# Substitutions in a minibinder against an ImmA/IrrE family metallo-endopeptidase

The target is an ImmA/IrrE family metallo-endopeptidase from Bacteroidales, possibly a single domain of it.

Target sequence: MIRQELNITVKGKKWHVTAFYPVTRYHVNEIMHTLRDLGCDGYSLKRAYMNLSTGQVNNGLTFSNFFSRESVVVFAMSTSPEQYFNLIVHELHHLSVHVAVANGLDLEGEETCYINGDIAQMMFPTIKRLICDCHDKDIDVKLEKHAT

Starting minibinder: MEPNTVDLRFPDEDRDVHFVIRRDGDRLLVTVTITDDDGVREERRTLPSLAALRRYVESILGDDADIVIGNVREMLR

Structure prediction before any mutation:
Amino acid sequence: MIRQELNITVKGKKWHVTAFYPVTRYHVNEIMHTLRDLGCDGYSLKRAYMNLSTGQVNNGLTFSNFFSRESVVVFAMSTSPEQYFNLIVHELHHLSVHVAVANGLDLEGEETCYINGDIAQMMFPTIKRLICDCHDKDIDVKLEKHAT
Amino acid sequence: MEPNTVDLRFPDEDRDVHFVIRRDGDRLLVTVTITDDDGVREERRTLPSLAALRRYVESILGDDADIVIGNVREMLR
């Protein structure tokens, strides 16, 4: 598992994101402590526990405290690069909507689009390493195929 | 927005390795905190290049150094 701390600037103010990837059921306790520290409680905390403790692959979570301007995003283990990419797009959409709503932005506006893209760009060096098989030697040792 | 700091934590069963890396001019300021059963150790270095950073991080993380280098490259963009 990797835990990453990120900061973005929205309307001159900081928004903090804690990202966890990839996550399995063995990481649930650390994530639950982080959620509690952000003010996640009651039914939301119970739902998060139920979600994370199943150990399901291709699963995720996005939680935000709009007053403290903090979010947690969680990306579970994935069965394929395409599924992990789908999961990332899914959770980043939730995150960008949370940030947009908290800052009074138009959900269909360009500012919201740039926030989503900027977060994705900041996460991509880690995401790329985890979902892209950059060590696939069959791809790296591509033989010239034009001789067919 | 340009991120000024890379903050990455690699928790494992045996140890937790935490990197905080920022740019200071043409140098990289690196703080590594290693937490294990024996306690907490912190090391601070000023490194002149990504190549020097890669060698240092590889000595700690092995092949997972690519994650740290990729994030530092994005920070320096």

All structures and binding effects described here are computed predictions, not measurements.

## Round 1: M1->Q and P3->Q

Both substitutions lie in the binder's N-terminal loop, where M1 rests against target N7 and P3 makes no lasting contact. The pair is flagged for a predicted affinity gain and becomes the parent, the design on which further substitutions are made.

Q1 lies against target I8 and D118 and hydrogen-bonds to the T9 backbone, while Q3 bonds to the target's N7 backbone and touches M122. Long, polar glutamines probably help anchor the loop, though their separate contributions are unknown.

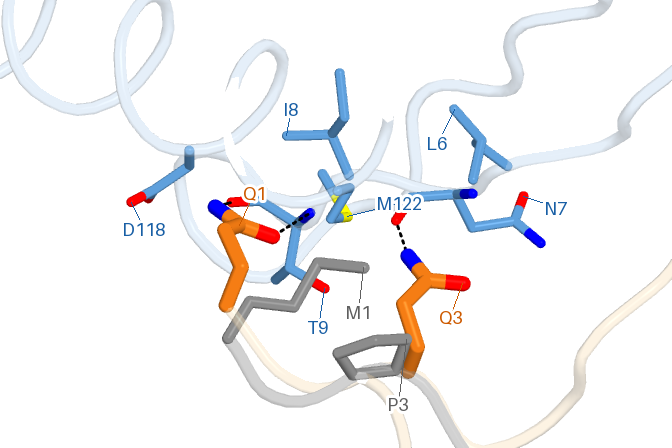
M1->Q and P3->Q near target N7, I8, T9, D118 and M122, with old side chains gray, new ones orange and target residues blue. Only one of the repeated predictions is pictured each time, with dashes for its possible hydrogen bonds; some don't hold up in repeat predictions, and the text doesn't count them.

## Round 2: Q1->M and L8->Y

Binder Q1 contacts target I8, T9 and D118, and L8, in the first strand, leans on target Q4. The variant will presumably bind far more weakly than the parent, which is retained.

No reliable docking arrangement emerges. Since the starting design accommodates M1, the bulky tyrosine is the likelier culprit, but it is not tested alone.

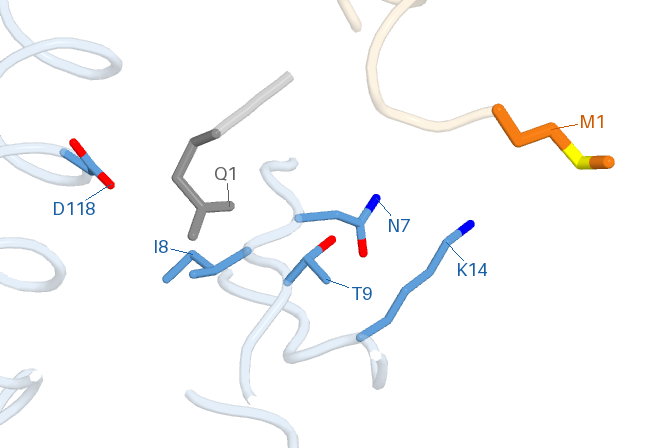
Q1->M near target I8, T9 and D118, with the variant overlaid on the parent's pose.

## Round 3: Q3->R

Binder Q3 bonds to the target's N7 backbone and touches M122. When arginine is introduced, the modelled complex is about as tight as before, and Q3 stays.

The arginine still touches target M122 and now bonds to its backbone. One hydrogen bond apparently substitutes for another.

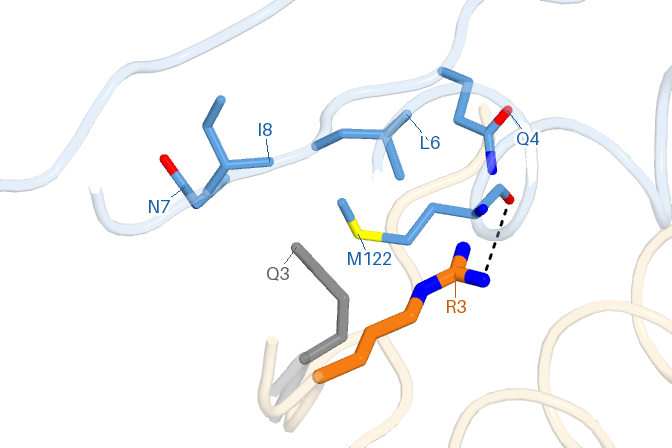
Q3->R near target N7 and M122.

## Round 4: Q3->H and R9->N

Binder Q3 contacts target N7 and M122. R9, in the first strand, pairs through its backbone with target R3 and forms a salt bridge with E30. The predicted binding call is weakened relative to the parent, so both substitutions are dropped.

The binder shifts: H3 keeps only the contact with target M122, and N9 stays paired with target R3 but lacks the salt bridge. Short side chains may suit these positions poorly, although the lost bonds alone do not explain the result.

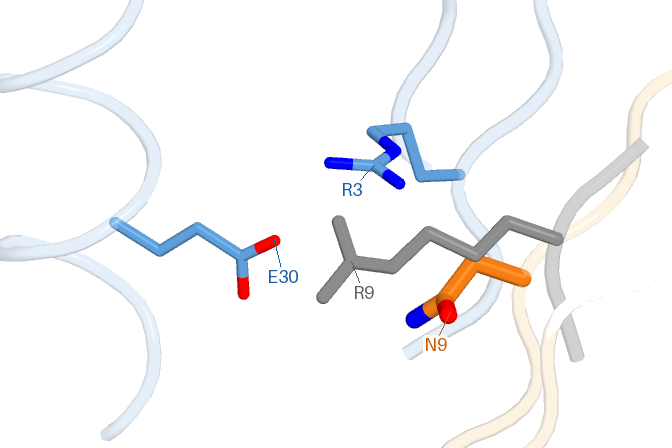
R9->N beside target R3 and E30.

## Round 5: R9->F and D66->Y

Binder R9 bridges to target E30, and D66, in the second helix, starts out bridged to target R129. The pair is flagged for a large predicted affinity loss and is discarded.

The model finds no convincing placement for the binder. Aromatic bulk may fit badly at one or both of these charged sites.

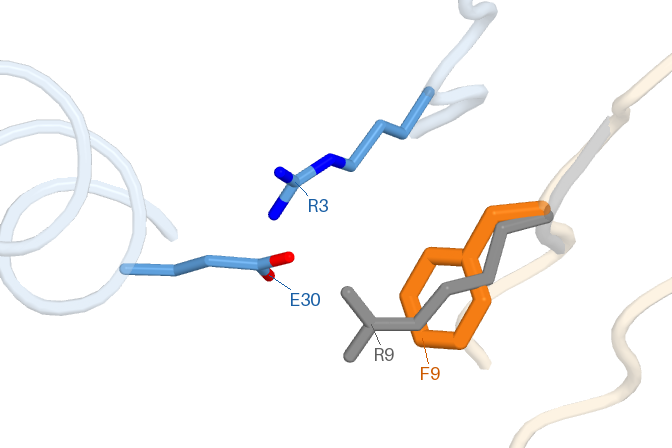
R9->F near target R3 and E30, with the variant overlaid on the parent's pose.

## Round 6: R9->E and L61->I

Binder R9 sits between an attractive charge, target E30, and a repulsive one, target R3. L61, in the first helix, has no regular target contact. The variant will presumably bind on par with the parent and is not adopted.

E9 keeps the backbone pairing and lies against target R3, but now has a like charge nearby in E30. I61 remains off the interface. With both charges facing it, position 9 seems to trade one repulsion for another.

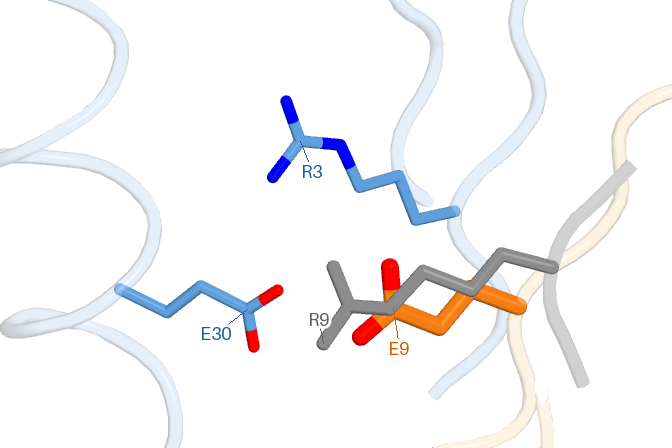
R9->E beside target R3 and E30.

## Round 7: P11->I

P11, in the binder's first strand, rests on target M1. With isoleucine in its place, the predicted complex is tighter, and this variant becomes the parent.

I11 forms a backbone hydrogen bond with target M1, although binder I67 loses touch with target I2. Proline has no backbone NH to donate, so replacing it probably lets the pairing between the two strands extend.

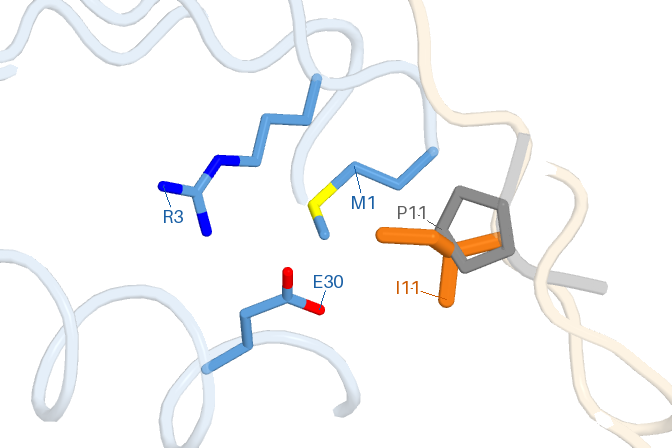
P11->I near target M1, R3 and E30.

## Round 8: R9->E and D66->A

Binder R9 contacts target R3 and E30, while D66 by now only grazes target R129. Predicted binding is unchanged, and the parent stands.

E9 forms a salt bridge with target R3 in place of the one to E30, A66 still grazes R129, and binder Q1 settles against target T9. The exchanged bridges seem roughly equivalent, and the charge of D66 looks dispensable.

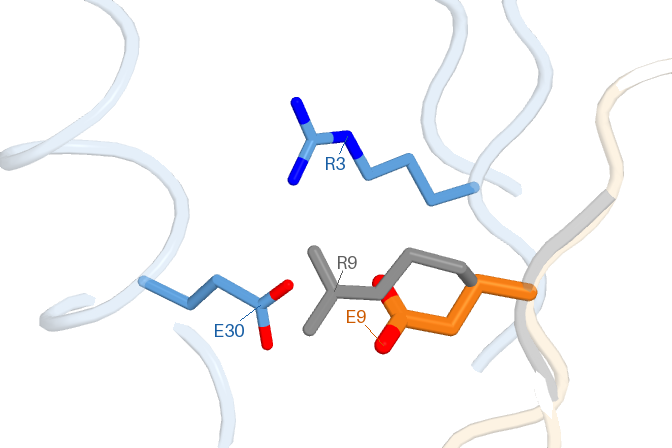
R9->E with target R3 and E30.

## Round 9: N71->R and E74->I

In the binder's second helix, N71 hydrogen-bonds to target Q4 and T126, and E74 to target Q121. The pair is flagged for a large predicted drop in affinity and is not kept.

No dependable binding mode is found. Arginine may be too long for the asparagine's site, and isoleucine's side chain cannot hydrogen-bond; either could be responsible.

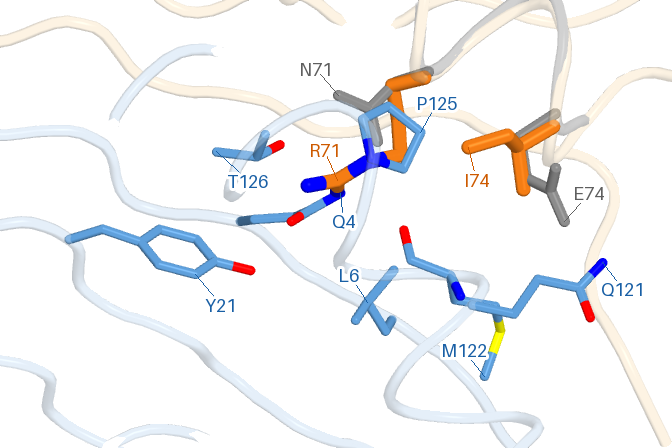
N71->R and E74->I near target Q4, Q121 and T126, with the variant overlaid on the parent's pose.

## Round 10: N71->S

Binder N71 links Q4, on a target strand, to T126, on a target helix. The serine variant is expected to bind much more weakly, so N71 stays.

S71 only brushes target Q4 and P125, and binder Q3 loses contact with target M122. Serine is polar but probably too short to span the site. This single substitution marks N71 as a key residue.

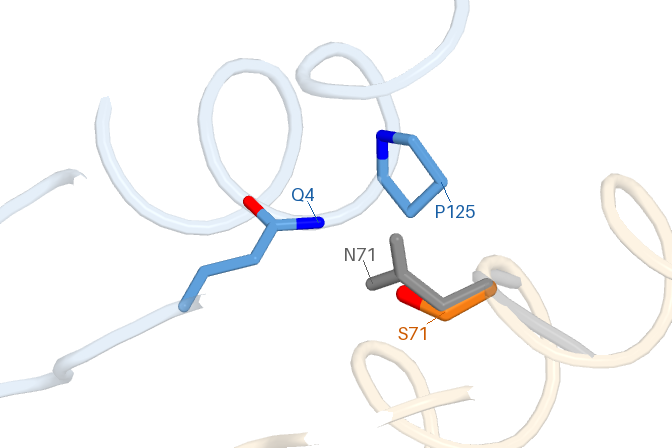
N71->S near target Q4 and P125, with the parent overlaid on the new pose.

## Round 11: R9->E and D16->R

Binder R9 bridges to target E30 while lying against target R3. D16, in the second strand, has no persistent target contact. When both substitutions are introduced, the modelled complex is tighter, and they are carried forward.

E9 bridges to target R3 and R16 to target E30, although each also has a like charge nearby. Since R9->E brings no predicted gain in rounds 6 and 8, the benefit plausibly comes from giving both target charges a partner. D16->R is not tested alone.

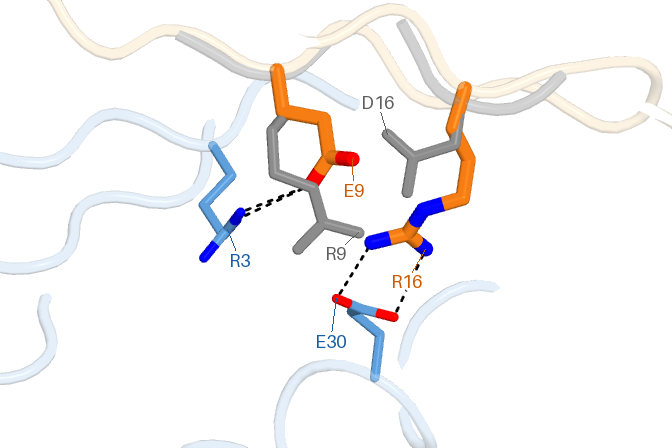
R9->E and D16->R facing target R3 and E30.

## Round 12: R23->P and E74->N

Binder R23, in the second strand, is off the interface, whereas E74 touches and hydrogen-bonds to target Q121. The predicted call is weaker binding, and the parent is retained.

N74 bonds to the target's Q121 backbone and touches P125. P23 makes no contact, and binder Q1 loses its hold on target I8, T9 and D118. Proline may distort the strand, or the shorter asparagine may reposition the helix.

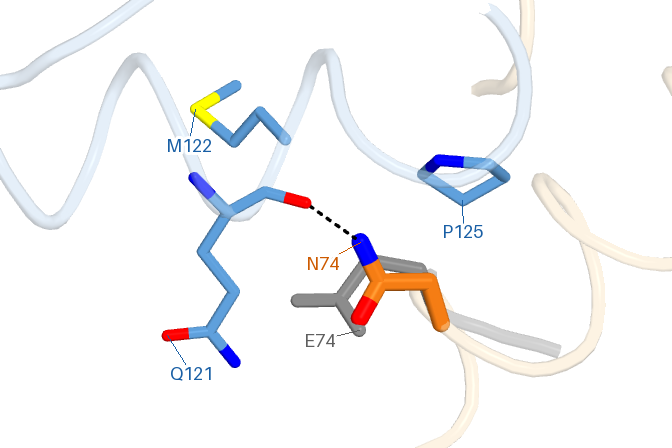
E74->N near target Q121, M122 and P125.

## Round 13: V32->A and D37->A

Neither V32, in the binder's third strand, nor D37, in a loop, engages the target. The pair is flagged as probably neutral for affinity and is left behind.

The alanines also stay off the interface, which likely explains the result. Binder E74 picks up a contact with target P125, to no evident benefit.

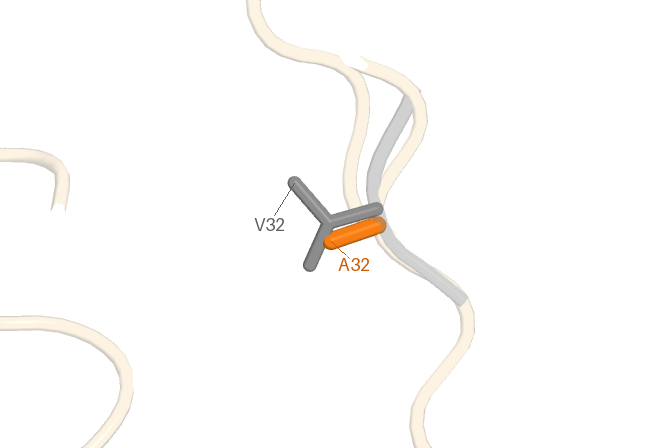
V32->A, with no target residue near enough to draw.

## Round 14: D7->N and V57->A

Binder D7 lies against target E5 and pairs with its backbone; V57, in the first helix, makes no target contact. The variant will presumably match the parent in binding and is not adopted.

The asparagine keeps the same contacts, as expected for an interaction made largely through the backbone. A57 stays off the interface. Binder E9 loses its bridge to target R3, suggesting that this bridge is not essential.

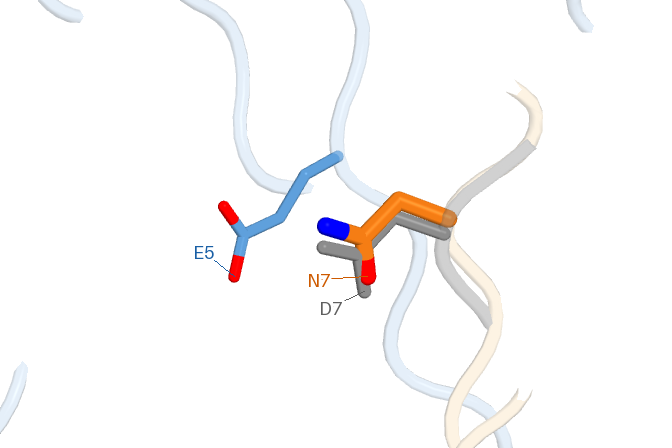
D7->N beside target E5.

## Round 15: I67->V

I67, in the binder's second helix, nestles against target T126 and R129. With valine there, the predicted complex is essentially no different in strength, and I67 stays.

V67 keeps both contacts and also reaches target I2, while binder D63 loses its backbone hydrogen bond to target R129. Either branched hydrophobic residue seems to fill this site adequately.

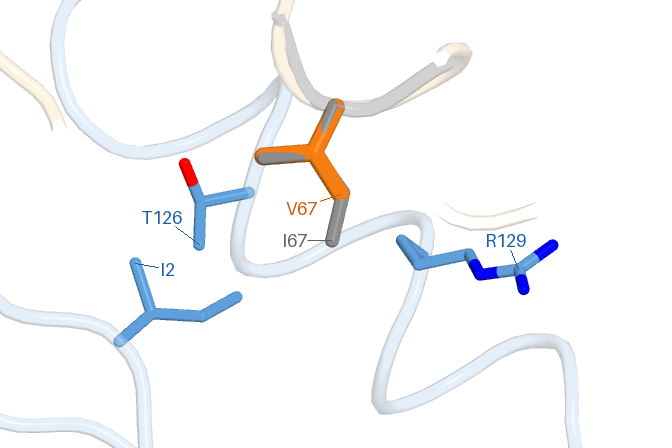
I67->V among target I2, T126 and R129.

## Round 16: E2->K

E2, in the binder's N-terminal loop, has no stable target contact. The predicted binding call is unchanged, so the parent remains.

K2 likewise finds no partner, although binder Q3 gains a contact with target L6. Charge probably matters little at this position.

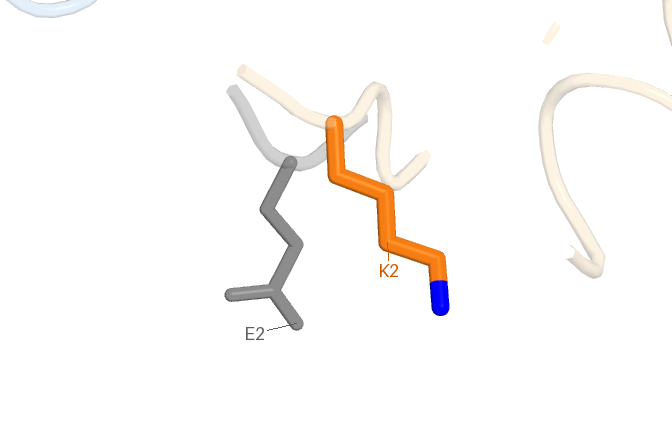
E2->K, with no target residue near enough to draw.

## Round 17: R77->M

The binder's last residue, R77, only skims target Q121. The substitution is flagged as making little predicted difference to affinity and is not kept.

M77 does not engage the target. Binder M75 now touches target L6 and M122, and E74 touches P125, but these extra contacts apparently add little.

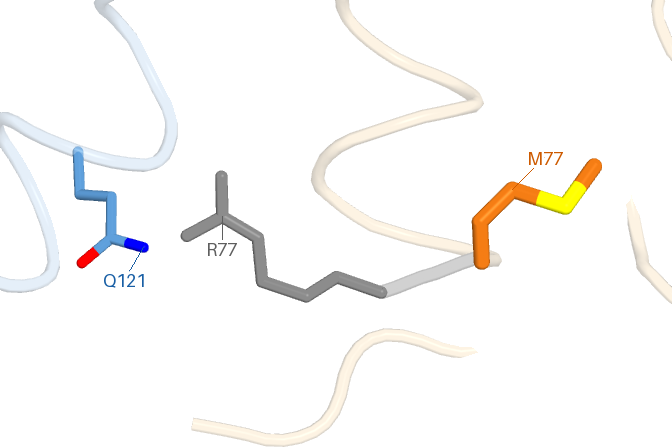
R77->M near target Q121.

## Round 18: Q1->Y and D7->R

Binder Q1 contacts target I8 and D118 and bonds to the T9 backbone, while D7 pairs with target E5. The variant is expected to bind far more weakly than the parent and is set aside.

R7 preserves the pairing, but Y1 comes away from the target. Binder E2 now touches target N7, and E9 no longer lies against target R3. Loss of the N-terminal anchor is a plausible cause, though D7->R may contribute.

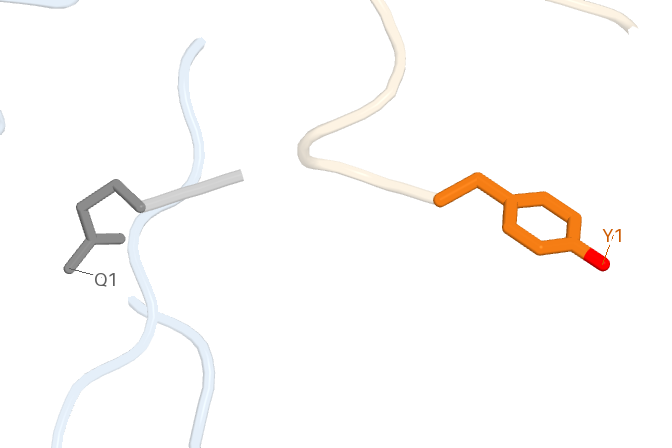
Q1->Y, with the parent overlaid on the new pose and no target residue near enough to draw.

## The final design and what the target favors

The best design is the one from round 11, carrying M1->Q, P3->Q, R9->E, P11->I and D16->R. Its interface is confidently modelled, and its predicted binding is far stronger than that of the starting design.

Final minibinder: QEQNTVDLEFIDEDRRVHFVIRRDGDRLLVTVTITDDDGVREERRTLPSLAALRRYVESILGDDADIVIGNVREMLR

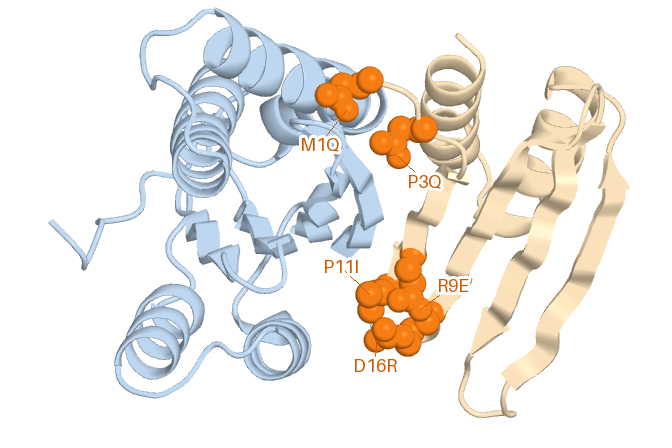
The final complex, with the target pale blue, the binder pale orange and side chains that differ from the start as orange spheres.

The predictions favor a binder strand that pairs, through positions 7, 9 and 11, with the backbone of target E5, R3 and M1. Position 11 needs a backbone NH, which isoleucine supplies, and position 7 accepts aspartate or asparagine. Between them, binder L8 and F10 cover target Q4 and I2. Glutamate at 9 together with arginine at 16 complements the target's R3 and E30. In the N-terminal loop, long polar side chains are favored: glutamine at 1, and glutamine or arginine at 3.

On the binder's second helix, the predictions favor asparagine at 71 to link target Q4 and T126, isoleucine or valine at 67 against T126 and R129, and retaining glutamate at 74 for Q121. Binder D63 and D64 add polar contacts with target R129.

The clearest things to avoid are proline at 11 and serine at 71. Aromatics at 1, 8, 9 or 66, arginine at 7 or 71, and isoleucine at 74 all appear in variants with large predicted losses, but only in pairs, so each is a suspect rather than an established cause.